# Mutating a minibinder against a dehydrogenase

The target is a dehydrogenase, or possibly one domain of it.

Target sequence: MVGIPTGSGQFKNAPAALLGEPEFYLQRPGFWHGGAGIAACWYGAATAIAEHLRRSPRVMHNPFSAAHLGAIDAQLSAARLMLHDLATTIDSAPTESHQFAVIQLRSLMDRICRDVIERAALALGPVSLCCDAEHAQRCADLAAFIRQSHAEKDEQWLGEQLSAREATPWQL

Starting binder: SLDEVTSAFVFFGEEDDKPYAFIVLFNENGMVLAIREVQVDSKGTKRVEYKGRRFAVHYEEVEDGWDARIVEVPPN

Every structure and outcome here reflects how a computational model sees the interface; none was measured in a laboratory.

## F9L+M31N

Binder Phe9, on the first strand, rests against target Ala16, Leu18 and Trp32, while loop residue Met31 lies on target Ala48 and Glu51. Changing them to leucine and asparagine is predicted to weaken binding. Leu9 loses target Ala16, Asn31 finds no lasting partner, and neighboring Val32 loses its backbone hydrogen bond to target Gly44. Reduced packing at either site could be responsible. The starting design remains the template, the best design so far, on which the next variant is built.

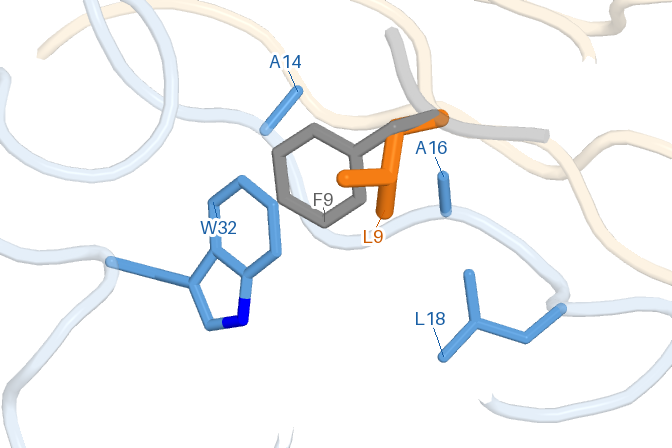
F9L beside target Ala16, Leu18 and Trp32, with the old side chain gray, the new one orange and target residues blue. In every panel, a dashed line is a polar contact in that particular model; the text counts only contacts that most of the models share.

## F11H+M31A

Binder Phe11 sits among the target's own Phe11, Trp32, Gly37, Ile38, Cys41 and Phe145. It becomes histidine, while Met31, against target Ala48 and Glu51, shrinks to alanine. The result is a large predicted loss, and the binder can no longer be placed reliably. A polar ring probably suits this hydrophobic pocket poorly, though trimming Met31 may contribute.

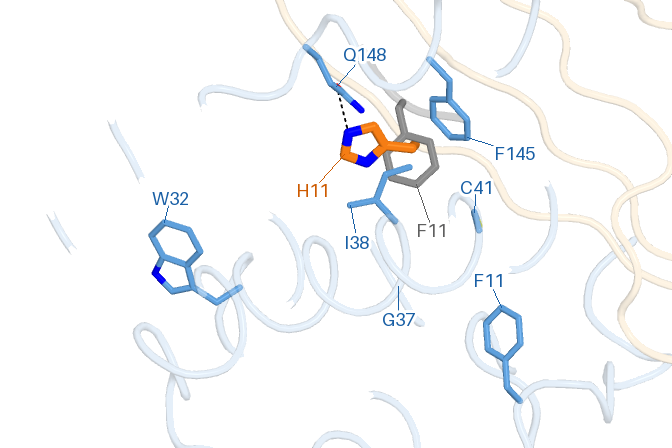
F11H among target Phe11, Trp32, Ile38, Cys41 and Phe145.

## E15R+E28K

Two binder charges are reversed: Glu15, which forms a salt bridge with target Arg147, and Glu28, a loop residue grazing target Glu23. Predicted affinity rises, and this variant becomes the template. Arg15 hydrogen-bonds to the backbone of target Ala144 and lies against Gln148, while Lys28 stays peripheral. Arginine's long reach may more than repay the lost salt bridge, but lysine also places a favorable charge near the target's glutamate.

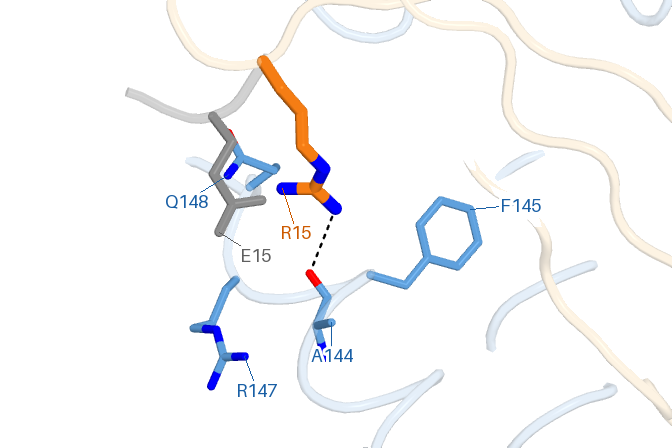
E15R with target Ala144, Phe145, Arg147 and Gln148.

## R15Y+F26Y

Tyrosine replaces both binder Arg15, which contacts target Ala144 and Gln148, and second-strand Phe26, which touches target Trp32 and Cys41. The variant ranks far worse, with no dependable docking arrangement. Tyrosine may fail to reproduce arginine's hydrogen bond, or its hydroxyl may be costly to bury at position 26.

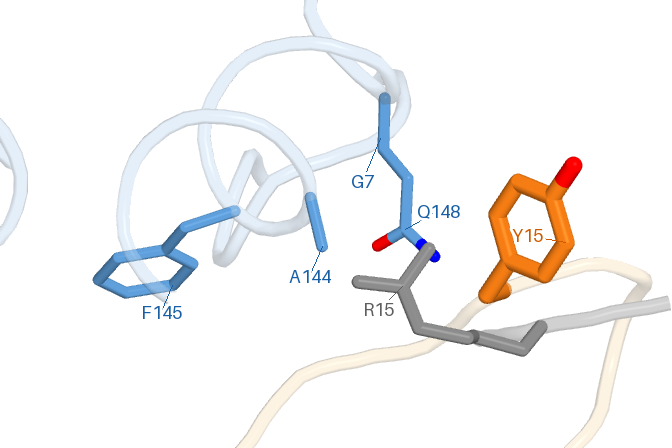
R15Y near target Ala144, Phe145 and Gln148.

## A8M+F9S

On the binder's first strand, Ala8, against target Leu19, grows to methionine, and Phe9, against target Pro15, Leu18 and Trp32, shrinks to serine. Predicted affinity falls. Met8 leaves target Leu19 and only brushes Ala16, while Ser9 retains just target Trp32. Both mutations seem to give up useful nonpolar contact.

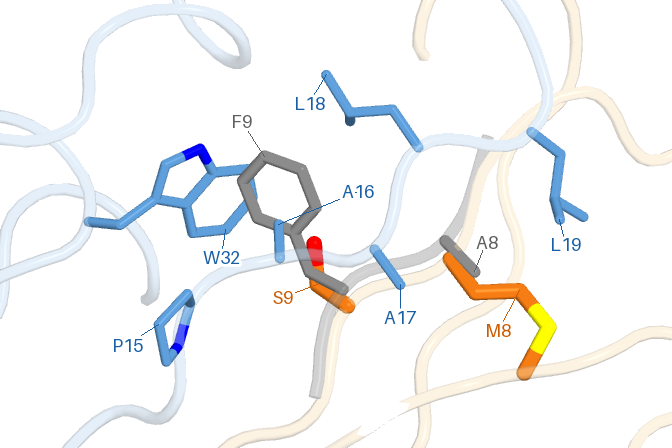
A8M and F9S with target Pro15, Ala16, Leu18, Leu19 and Trp32.

## D3S+K28I

Both binder positions lie in loops: Asp3 near the like-charged target Glu134, and Lys28 just within reach of target Glu23. Serine and isoleucine here bring a large predicted loss. Neither holds a target contact, the binder shifts, and its Leu33 backbone and Tyr50 lose hydrogen bonds to target Arg138. Those losses may explain the result, although the old contacts do not show why the binder moves.

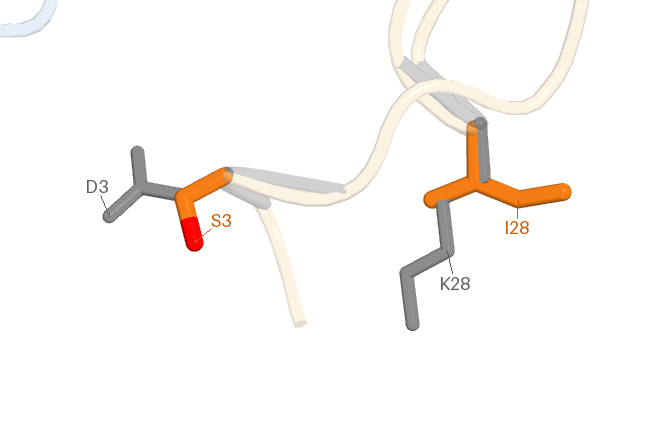
D3S and K28I with the two binders overlaid and no target residue close enough to draw.

## F26M+V71E

Binder Phe26, against target Trp32 and Cys41, becomes methionine, and sixth-strand Val71, which skims target Leu19, becomes glutamate. The pair yields a predicted gain and joins the template. The binder repositions, with Met26 keeping target Cys41 and Glu71 making no persistent contact. A flexible side chain may let the sheet settle better, but the contacts alone do not explain the gain.

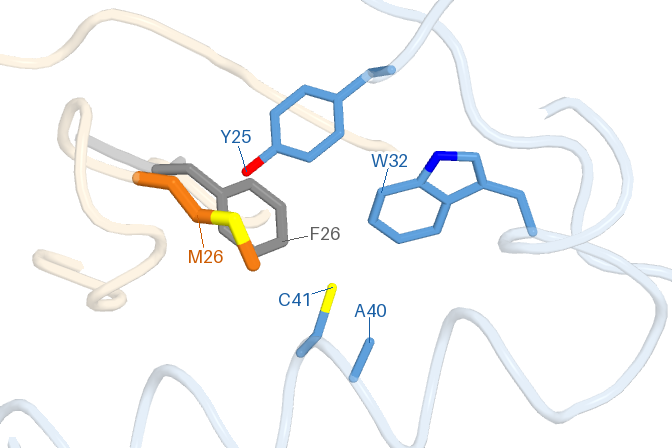
F26M beside target Tyr25, Trp32, Ala40 and Cys41.

## F11L+R36K

Leucine replaces binder Phe11 in its hydrophobic pocket, and lysine replaces third-strand Arg36, which lightly touches target Asp141. This variant ranks worse. Leu11 reaches target Phe11, Ala14 and Trp32 but no longer Gly37, Ile38 or Cys41, and Lys36 has no stable partner. Binder Met26 and Val32 also lose target Cys41. Hydrophobicity alone seems insufficient, as the pocket probably favors a large, flat ring.

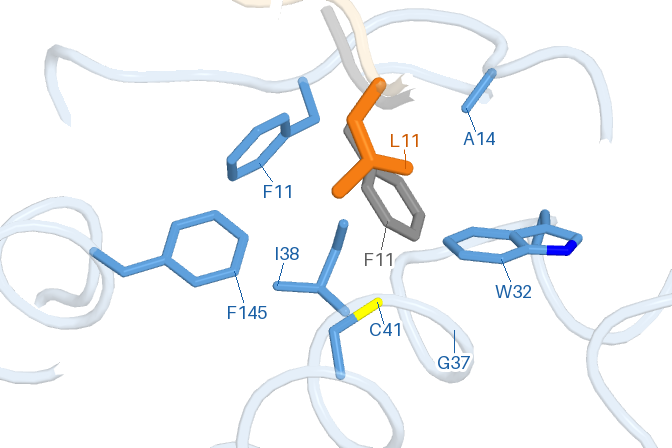
F11L among target Phe11, Ala14, Trp32, Ile38 and Cys41.

## F22L+I35T

Binder Phe22, on the second strand, meets target Phe11, Phe145 and Gln148. Ile35, on the third, lies against target Asp141 and Phe145, its backbone hydrogen-bonding to that aspartate. Substituting leucine and threonine is predicted to weaken binding greatly, and no trustworthy placement emerges. Shrinking two neighbors of target Phe145, and making one polar, plausibly undermines a shared hydrophobic patch.

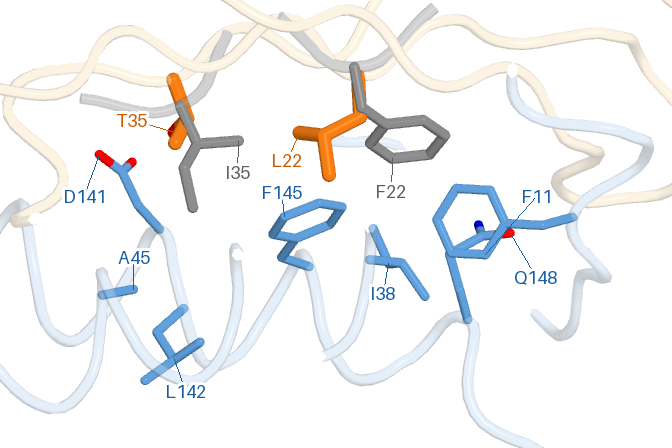
F22L and I35T overlaid on the template, near target Asp141, Phe145 and Gln148.

## F11A+R15F

Binder Phe11, the pocket residue, is cut back to alanine, while Arg15, bonded to the backbone of target Ala144, becomes phenylalanine. Predicted affinity falls sharply. In the shifted complex, Ala11 touches only target Ile38, and Phe15 leans on target Gln148 without the hydrogen bond. Binder Phe9 picks up target Gly37 and Cys41, apparently without making up for what is lost.

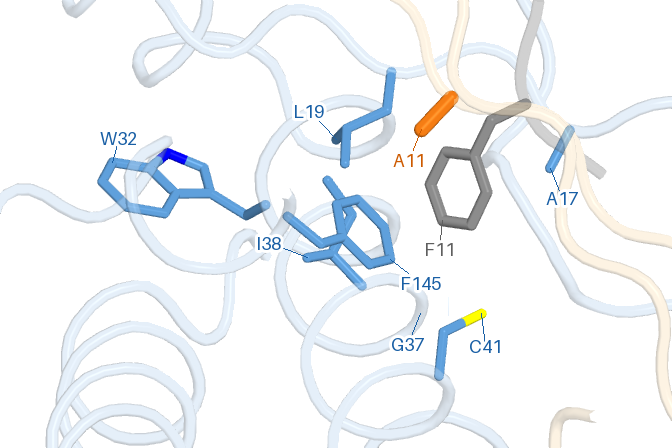
F11A with target Trp32, Gly37, Ile38, Cys41 and Phe145.

## M31L+K51R

In the binder's loops, Met31 spans target Thr47, Ala48 and Glu51, and Lys51 forms a salt bridge with target Glu134. Leucine and arginine preserve their respective chemical classes. The variant ranks far worse. Leu31 misses target Glu51, Arg51 loses the salt bridge, and binder Tyr50 no longer hydrogen-bonds to target Glu134. Side-chain length and shape probably matter at one or both sites.

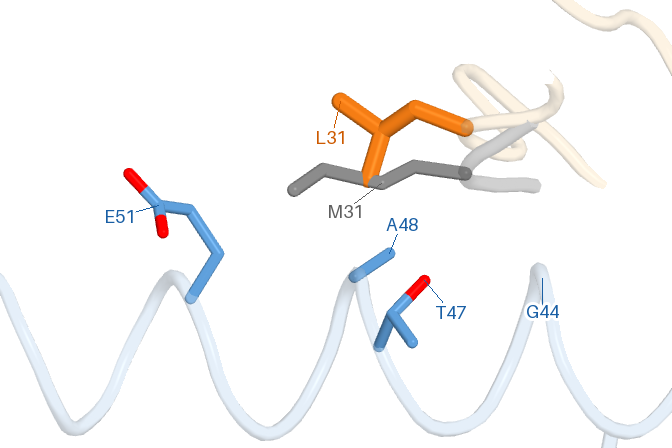
M31L beside target Gly44, Thr47, Ala48 and Glu51.

## E14D+F22L

Binder Glu14, which pairs with target Lys12 and bonds through its backbone to target Gln148, shortens to aspartate. Phe22, against target Phe11, Phe145 and Gln148, again becomes leucine. Predicted affinity is essentially unchanged, and the template stays. The binder shifts, Asp14 disengages, and Leu22 keeps target Phe145. Since leucine is tolerated here, I35T looks the likelier cause of the loss with F22L+I35T.

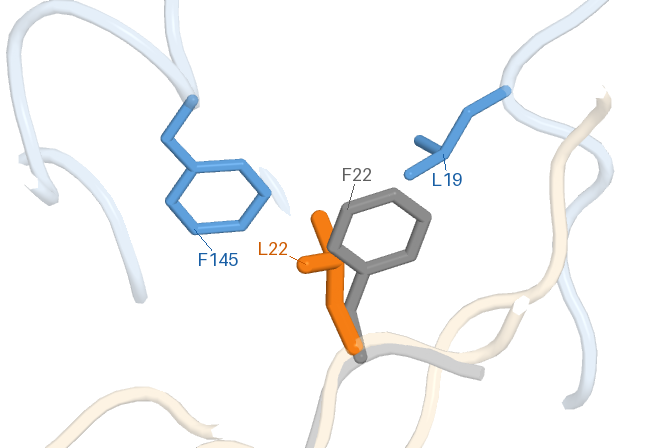
F22L near target Leu19 and Phe145, with the binders overlaid.

## D16H+I35H

Histidine replaces binder Asp16, a loop residue brushing target Ser8, and Ile35, which sits on target Asp141 and Phe145. A large predicted loss follows, leaving the binder's position uncertain. As with threonine, a polar group at position 35 may be unwelcome beside target Phe145, though D16H could share the blame.

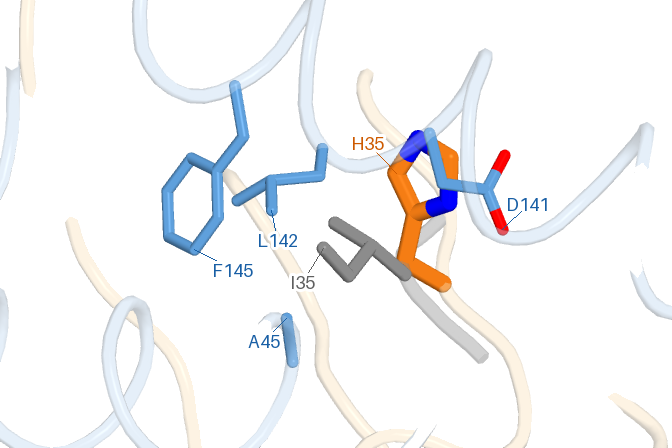
I35H overlaid on the template, among target Ala45, Asp141, Leu142 and Phe145.

## R36L+I70V

Binder Arg36, in marginal contact with target Asp141, becomes leucine, and sixth-strand Ile70, against target Ala17 and Leu19, becomes valine. Together they are predicted to weaken binding substantially. Neither new residue engages the target, the binder moves, and its Tyr50 loses hydrogen bonds to target Glu134 and Arg138. Shorter reach at position 70 or the missing charge at 36 could be unseating it.

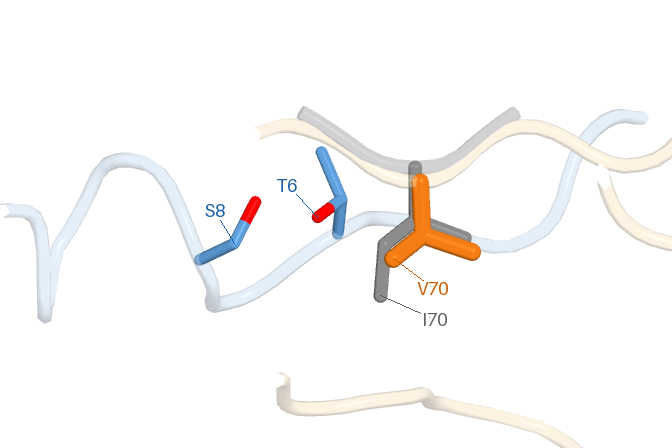
I70V near target Thr6 and Ser8, with the binders overlaid.

## F12Q+I35V

Glutamine replaces binder Phe12, which skims target Phe11, Lys12, Ala14 and Pro15, while valine replaces Ile35 against target Asp141 and Phe145. The variant ranks about level with the template and is not kept. Despite a shift, Val35 preserves isoleucine's contacts, including the backbone hydrogen bond, and Gln12 rests on target Phe11. Valine resembles threonine in shape, which suggests that position 35 depends on being nonpolar.

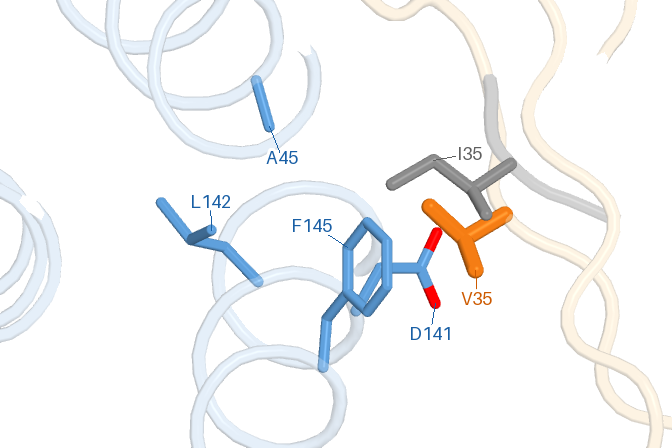
I35V with target Ala45, Asp141, Leu142 and Phe145.

## A8S+A68G

Binder Ala8, against target Leu19, gains a hydroxyl, and sixth-strand Ala68, grazing target Ala17, loses its methyl group. The outcome is a predicted loss. Ser8 still meets target Leu19, but binder Ile70 no longer does, and Gly68 only brushes target Pro15. Serine may match this nonpolar surface poorly, and glycine tends to destabilize strands.

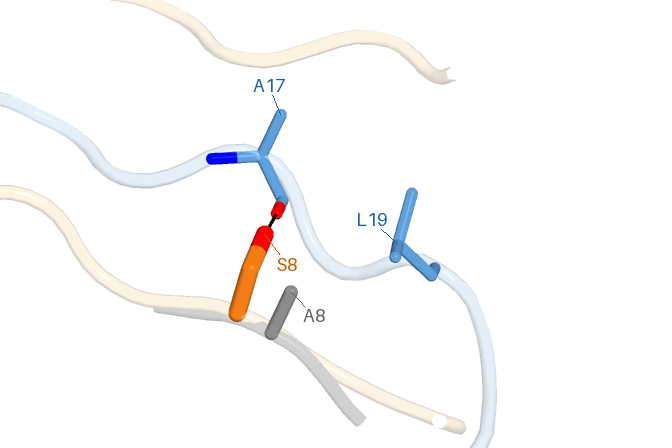
A8S beside target Ala17 and Leu19.

## F22Y+W66T

Binder Phe22, against target Phe11, Phe145 and Gln148, becomes tyrosine, and sixth-strand Trp66, resting on target Pro15, becomes threonine. Predicted affinity falls. The binder shifts, though Tyr22 keeps those contacts and adds a hydrogen bond to target Gln148. Thr66 scarcely reaches target Pro15, so lost ring packing may outweigh the new bond.

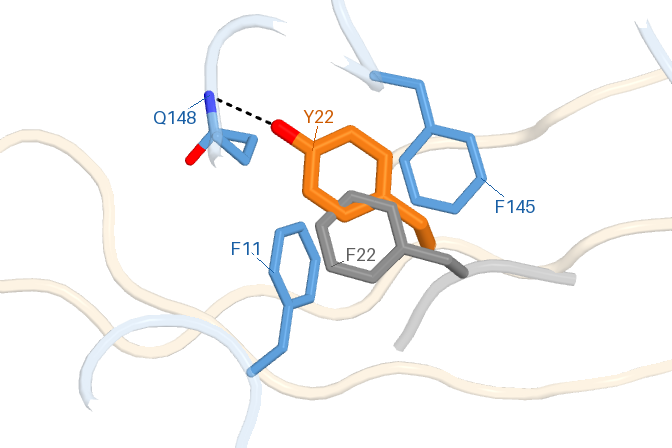
F22Y with target Phe11, Phe145 and Gln148.

## S7A+F9M

Binder Ser7, at the fringe of target Leu19 and Pro22, becomes alanine, and Phe9, now against target Leu18, Tyr25 and Trp32, becomes methionine. The mutations are predicted to strengthen binding and are kept. Ala7 remains peripheral, while Met9 contacts target Ala16, Leu18 and Trp32. The binder shifts, and its Met26 leaves target Cys41. Methionine may combine reach and flexibility in a way leucine and serine cannot, although S7A could also contribute.

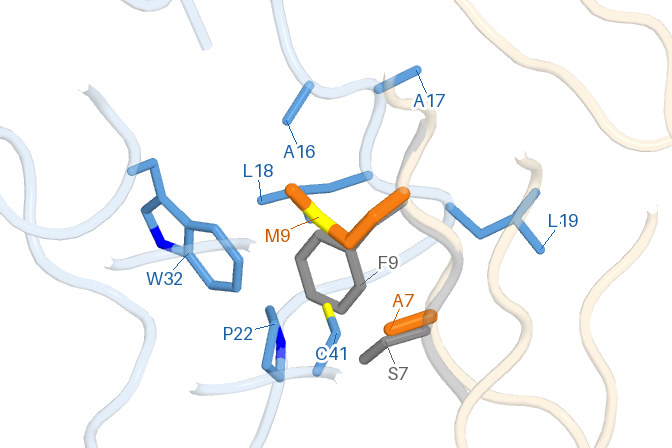
S7A and F9M with target Ala16, Leu18, Leu19, Pro22 and Trp32.

## S7A+F9M+E15R+F26M+E28K+V71E

The best design overall carries these mutations. It ranks far better than the start, and its interface is predicted with confidence.

Final binder: SLDEVTAAMVFFGERDDKPYAFIVLMNKNGMVLAIREVQVDSKGTKRVEYKGRRFAVHYEEVEDGWDARIEEVPPN

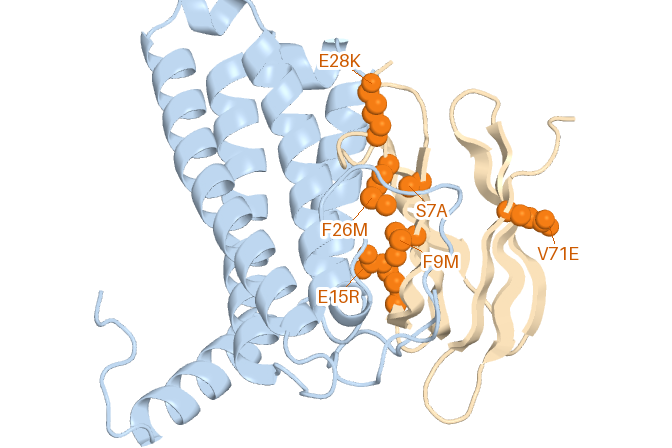
The final complex, with the target pale blue, the binder pale orange and side chains that differ from the start as orange spheres.

## What this target wants from a binder

Because the mutations come in pairs, preferences at single positions are inferences. The predictions favor a hydrophobic sheet face covering target Trp32, Cys41 and Phe145. On the binder, that means phenylalanine at 11, methionine or phenylalanine at 9, phenylalanine or leucine at 22, and isoleucine or valine at 35, alongside the untested Val24 and Val32. Binder Ala8, Phe55 and Ile70 cover the target loop around Ala17 and Leu19, while Met31 reaches along a target helix.

Around this core, the predictions favor binder Arg15 bonding to the backbone of target Ala144, and binder Asp3, Tyr50, Lys51 and the Leu33 backbone forming a polar network around target Glu134 and Arg138. They disfavor smaller or polar residues at binder position 11, polar residues at 35, aromatic rings at 15, shorter side chains at 31, and mutations, even conservative ones, that disturb that network.